# A nanobody against a xylose isomerase-like TIM barrel protein

The nanobody covers a helix, the neighbouring strands and nearby loops of a xylose isomerase-like TIM barrel domain-containing protein from a Clostridia bacterium. This surface is largely nonpolar, with a cluster of glutamates on the strands.

Target: MSYEDQRKSVIDTLSEASKIVENAGITLILEPLNSLVNIAHKGHKGCFLNSAREGAKIIREINHKSIQLLFDIYHMQIMEGNVLSTIENNIDIISHIEGAGVPGRHELWMGELNYSNIIKRINELGYKEYFGLEYLPTVDSEKSLEMTKELLSC

Starting nanobody: QVQLQESGGGLVQAGGSLRLSCAAAGRTSDLAVMGWFRQAPGKEREFVGTMDLIDGDTYYADSVKGRFIISRDNAKNTVYLQMNSLKPEDTAVYYCAALELRIRGGGVKVYWGQGTQVTVSS

Modelled complex:
Amino acid sequence: MSYEDQRKSVIDTLSEASKIVENAGITLILEPLNSLVNIAHKGHKGCFLNSAREGAKIIREINHKSIQLLFDIYHMQIMEGNVLSTIENNIDIISHIEGAGVPGRHELWMGELNYSNIIKRINELGYKEYFGLEYLPTVDSEKSLEMTKELLSC
Amino acid sequence: QVQLQESGGGLVQAGGSLRLSCAAAGRTSDLAVMGWFRQAPGKEREFVGTMDLIDGDTYYADSVKGRFIISRDNAKNTVYLQMNSLKPEDTAVYYCAALELRIRGGGVKVYWGQGTQVTVSS
């Protein structure tokens, strides 16, 4: 399938799905994924939607309140970078943000991203929705989560 | 990889009742919504009702509210549509639909059954 055919198919199917949920007040969350990391649980080689820029265009083209963006910082740092600017420019359609360290998909303090600063900026933008963690702990899971909660409190 | 199978359709007299079933098979753990739609001859498919599979809340079209009840089994693999006080206007093919809320990588997963005929005679 060509890119345009896949794009049209996604838009048509999302529009169909929005009709299923619109009467229930339920929101569909579209998550672009990285297609560069070829390791299970860390990347999604061959996935169609691998760009928040393209995901945002699709959501705005459909223009339906039941379709929102899940901005996964781990995936979009790998594919696009420019994480804070992208969040700021699309805050109106972001209903879910997820994070993990890059590289490796470990704890937020691991790798190249300054999550203390990222979280501070997200809060300054008035973001009050969900911030999720999908990561591979490097220490005991309970201890890893406690340390993560301390970082998120800064 | 979810398959939906409707059953329980048939012929019933006006004022009667009928219960439809939708059994979900396959990888059902990520389903978040199941619902019912219907299509009468020469008309577009219309919403009947949905159930949020996480909290069990149900939502109905105005035309069926108070007459139709959506419920599920304990395993949450089967959703039912109890149709009471049936009218000739309820005659249609009834379709079950299911979907996941989180759409990873643009892989939109909307599942439809094949439909079951409900005919309400006057």

Residues are numbered sequentially along each chain, not by an antibody scheme. All structures and outcomes here are computed, and none is measured. Each variant is built on and compared with the incumbent, the best design so far, which is initially the starting nanobody.

## I103->P

I'd call I103->P a heavy loser for predicted binding. In CDR3, I103 packs against target L28 and L30, and its backbone hydrogen-bonds to that of I29 and E31. The variant has no reliable pose, plausibly because proline removes both the backbone NH and much of the nonpolar reach.

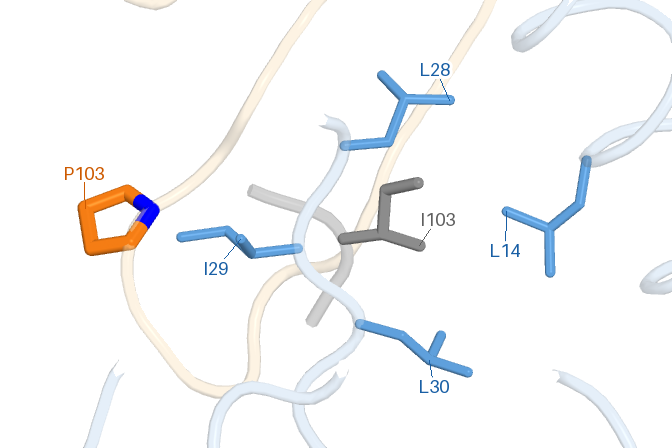
I103->P laid onto the earlier pose near target L14, L28, I29 and L30, with the old side chain gray, the new one orange and target residues blue. In every panel, a dashed line is a polar contact in that particular model; the text counts only contacts that most of the models share.

## R104->K

With R104->K in place, the target is predicted to be engaged about as well as by the incumbent. The CDR3 arginine forms salt bridges with target E31 and E134, whereas lysine only grazes E31 and L33. Keeping a positive charge near the glutamates may be enough, but the tie leaves the incumbent unchanged.

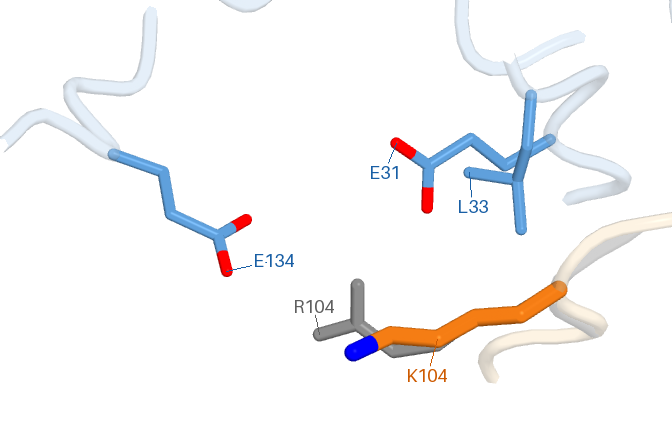
R104->K beside target E31, L33 and E134.

## R102->Q

The computed outcome of R102->Q is a large loss. R102, in CDR3, lies against target I29 and L70 and forms salt bridges with E31, E98 and E134. No dependable pose emerges with glutamine, which is shorter and neutral and probably cannot satisfy this acidic cluster.

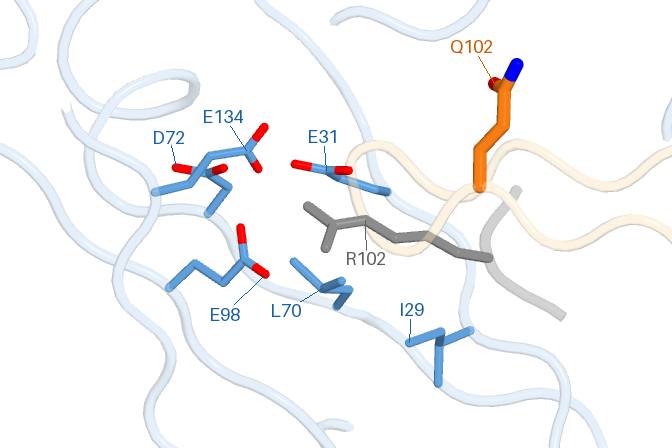
R102->Q overlaid on the earlier pose, among target I29, E31, L70, D72, E98 and E134.

## R104->A

What R104->A does is reduce predicted binding. Like lysine, alanine gives up the salt bridges to target E31 and E134 and merely brushes E31 and L33. Since lysine is tolerated with similar contacts, the cost probably comes from losing the charge or the side chain's length.

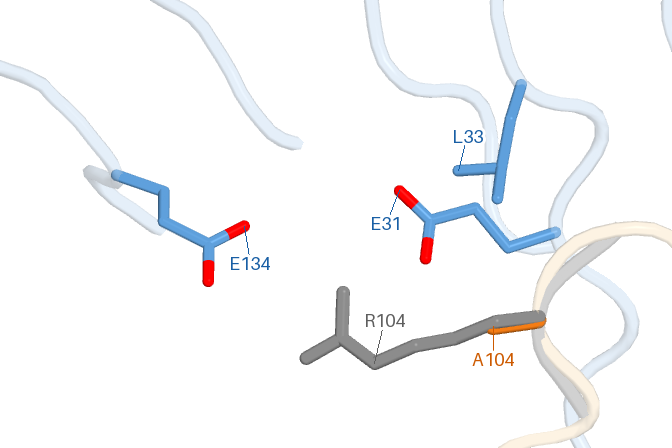
R104->A with target E31, L33 and E134.

## I103->T

I'd rate I103->T far below the incumbent for predicted binding. Threonine keeps the backbone NH and isoleucine's branching, yet the complex cannot be placed with confidence. Taken with proline, this suggests that target L28 and L30 need a substantial nonpolar partner, and that an ordinary backbone alone is insufficient.

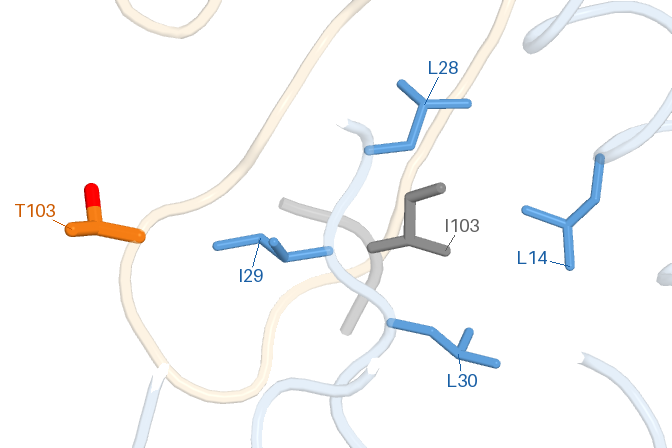
I103->T superimposed on the earlier pose, near target L14, L28, I29 and L30.

## Y59->N

With Y59->N, modelled engagement roughly matches the incumbent's. The CDR2 tyrosine rests on target A24. Asparagine keeps that contact and adds a hydrogen bond to the N23 backbone, which may only offset the lost ring. Tyrosine stays.

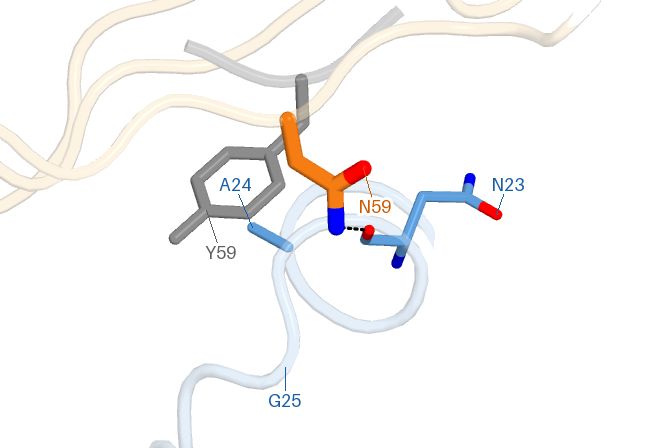
Y59->N next to target N23, A24 and G25.

## G105->V

The predicted result of G105->V is a severe loss. G105, in CDR3, makes backbone hydrogen bonds with target E31 and L49, and valine leaves no credible pose. Such a close approach may allow no room for a side chain, or may require backbone angles that favor glycine.

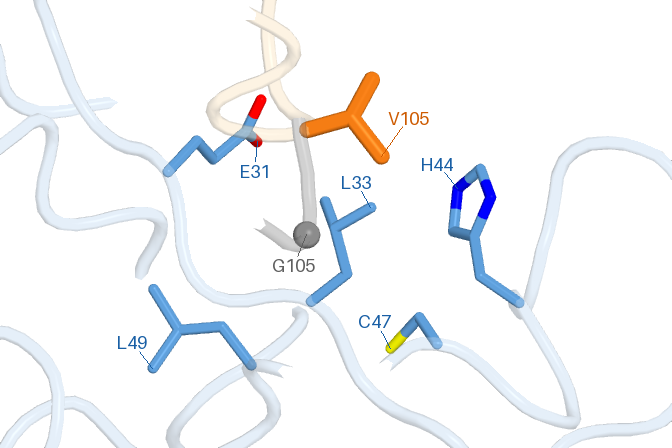
G105->V laid onto the earlier pose, with target E31, L33, H44, C47 and L49.

## G106->V

G106->V sharply reduces predicted binding. This CDR3 glycine only skims target V10, L30, E31 and L49, yet with valine the pose becomes uncertain. Such light contacts do not explain the loss, so glycine may be serving the shape of the loop.

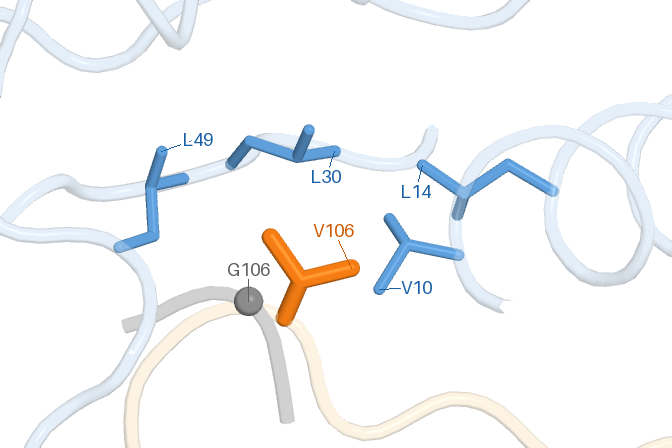
G106->V near target V10, L14, L30 and L49.

## Y59->R

I'd call Y59->R neutral for predicted binding. Arginine packs against target A24, as tyrosine does, and hydrogen-bonds to its backbone, while binder T50 also settles against A24. Quite different side chains seem to serve at this end of the helix, and the incumbent stands.

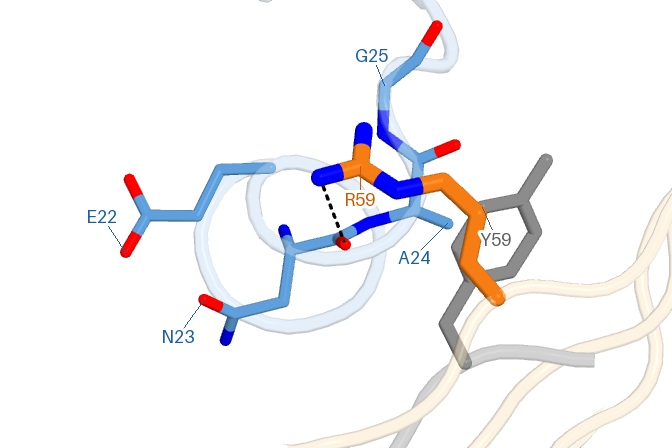
Y59->R alongside target E22, N23, A24 and G25.

## G105->W

With G105->W, the target is expected to be engaged far worse than by the incumbent. Where glycine hydrogen-bonds to the backbone of target E31 and L49, tryptophan yields no trustworthy pose. As with valine, crowding or a distorted loop is the likely cause.

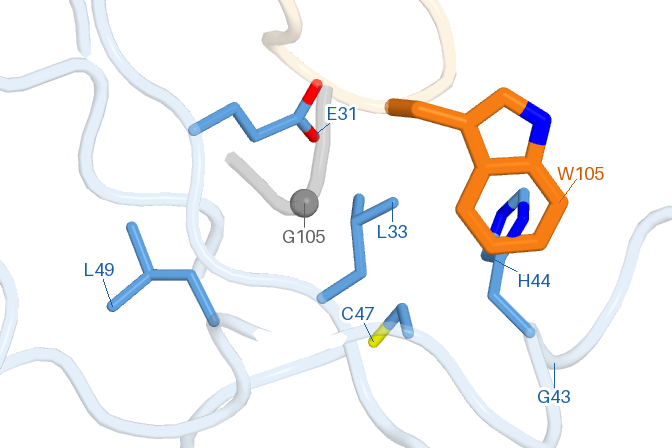
G105->W overlaid on the earlier pose, amid target E31, L33, G43, H44, C47 and L49.

## V33->W

The computed outcome of V33->W is a loss. In CDR1, valine touches target I26, and tryptophan extends to I20 and V21 as well. Binder T50 gains contact with A24, L99 with L28 and I103 with L14, but L99 loses I20 and V21, and D52 loses I26. The large ring appears to displace useful packing by its neighbours.

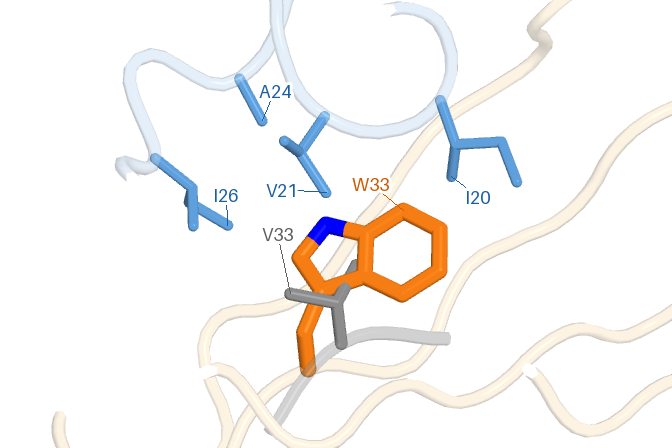
V33->W against target I20, V21, A24 and I26.

## T50->V

What T50->V does is boost predicted binding, and this variant becomes the incumbent. Both residues at this CDR2 position make only glancing contact with target I20 and A24, so contacts do not account for the gain. Exchanging a hydroxyl for a methyl may suit the nonpolar surroundings without adding bulk.

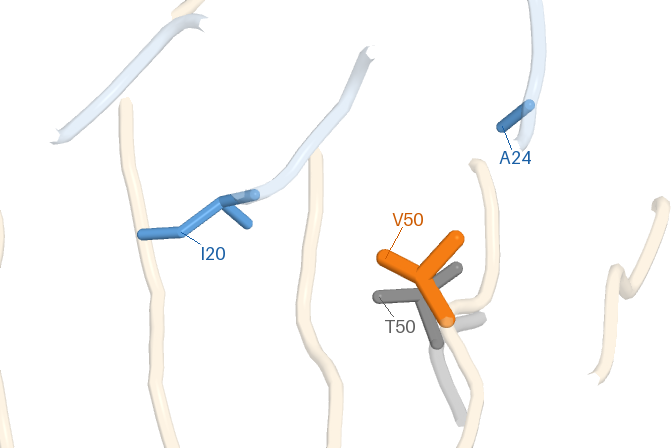
T50->V facing target I20 and A24.

## L99->P

I'd call L99->P a winner for predicted binding, and it is carried forward with V50. At this CDR3 position, leucine packs against target A17, I20 and V21, while proline keeps A17 and I20 and trades V21 for L28. Binder V50 now presses on A24, Y59 on N23 and A97 on I20, although W112 loses I20. The compact ring may let the binder sit closer to the helix and stiffen the base of the loop.

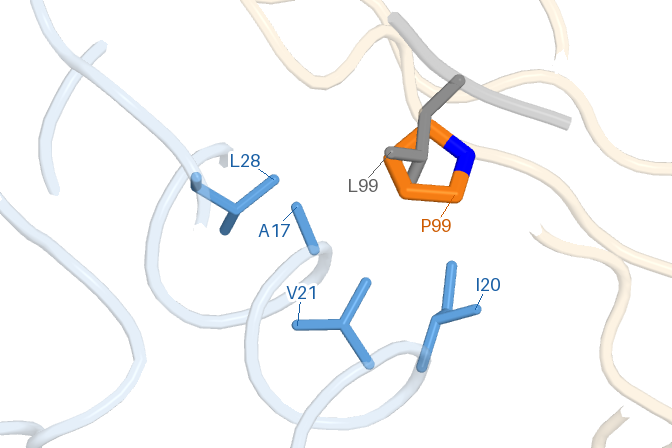
L99->P among target A17, I20, V21 and L28.

## G105->I

With G105->I, modelled engagement falls far below the new incumbent's. Glycine's backbone pairing with target E31 and L49 again gives way to an unresolved pose. Valine, tryptophan and isoleucine all point to a tight spot, though a small side chain remains untested.

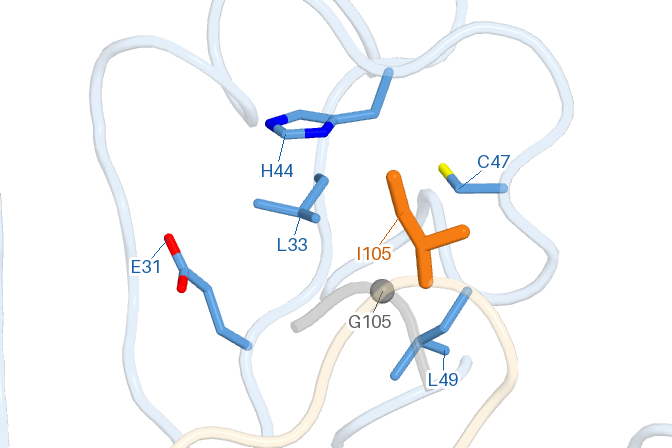
G105->I beside target E31, L33, H44, C47 and L49.

## R102->N

The predicted outcome of R102->N is a large loss. Asparagine only grazes target I29, giving up arginine's packing on L70 and its salt bridges with E31, E98 and E134. Binder R104 gains a hydrogen bond to H44, and P99 loses L28. As with glutamine, a shorter, neutral amide seems a poor stand-in for a long cation.

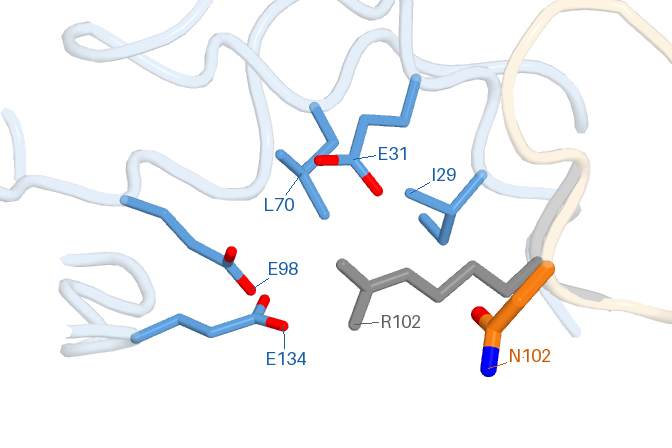
R102->N with target I29, E31, L70, E98 and E134.

## A97->G

A97->G leaves predicted binding about as it was. At the start of CDR3, alanine packs against target I20, which glycine scarcely reaches. Framework W112 regains its contact with I20, perhaps compensating for the missing methyl. The incumbent keeps alanine.

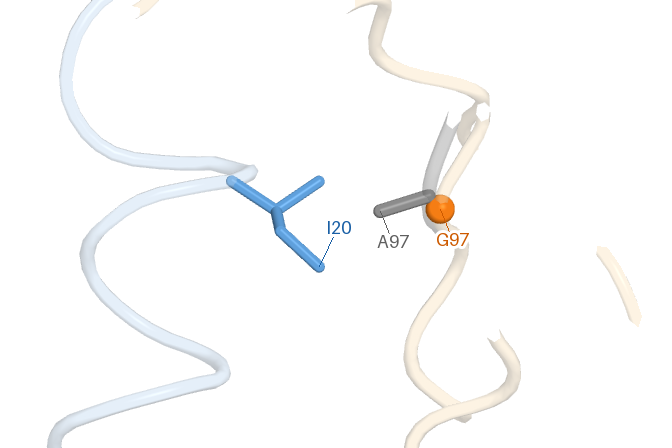
A97->G next to target I20.

## V110->T

I'd rate V110->T far worse for predicted binding. The CDR3 valine sits on target A17, whereas threonine only brushes A17 and I20. Binder A97 also loses I20, and P99 loses A17 and L28. Because the two side chains are similar in shape, the hydroxyl probably unsettles this nonpolar cluster.

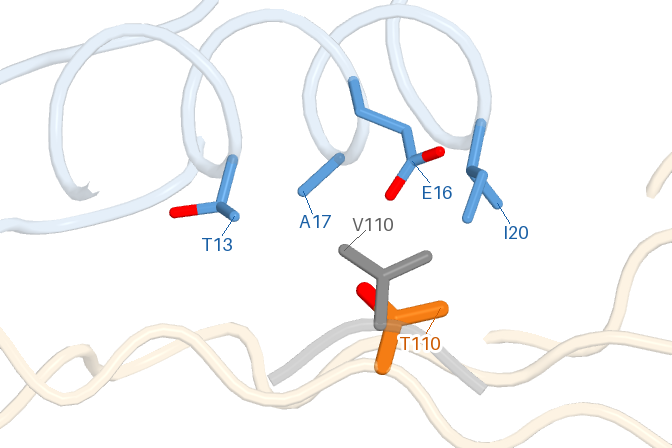
V110->T near target T13, E16, A17 and I20.

## The final design

The best design overall carries T50->V/L99->P. It is predicted to bind far better than the starting nanobody, and its interface is modelled with confidence.

Final nanobody: QVQLQESGGGLVQAGGSLRLSCAAAGRTSDLAVMGWFRQAPGKEREFVGVMDLIDGDTYYADSVKGRFIISRDNAKNTVYLQMNSLKPEDTAVYYCAAPELRIRGGGVKVYWGQGTQVTVSS

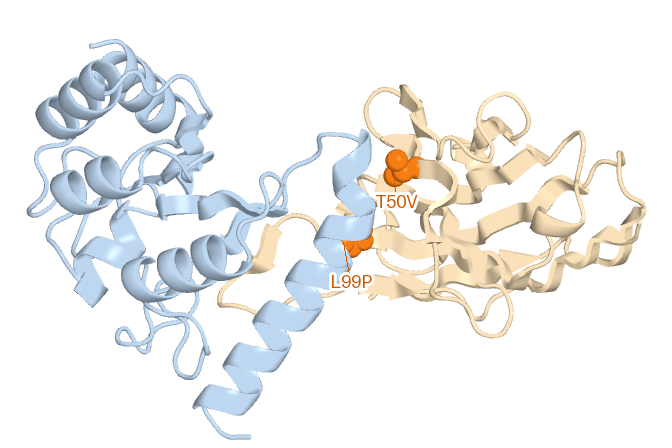
The whole final complex, with the target pale blue, the binder pale orange and the side chains that differ from the start as orange spheres.

## What this target wants from a binder

The predictions favor a CDR3 that runs along the target's strand, with binder L101, I103 and G105 pairing backbone to backbone with target I29, E31 and L49. They favor arginine at binder position 102 to reach target E31, E98 and E134, and arginine or lysine at 104. Position 103 does best with a sizeable nonpolar side chain against target L14, L28 and L30, and positions 105 and 106 with glycine.

Along the target helix, the models prefer compact nonpolar binder residues: V50 against A24, P99 against A17, I20 and L28, and V110 against A17. Binder position 59 accepts tyrosine, asparagine or arginine, and 97 accepts alanine or glycine.

The predictions argue against neutral amides at 102, alanine at 104, proline at 103, threonine at 103 or 110, bulky side chains at 105 or 106, and tryptophan at 33.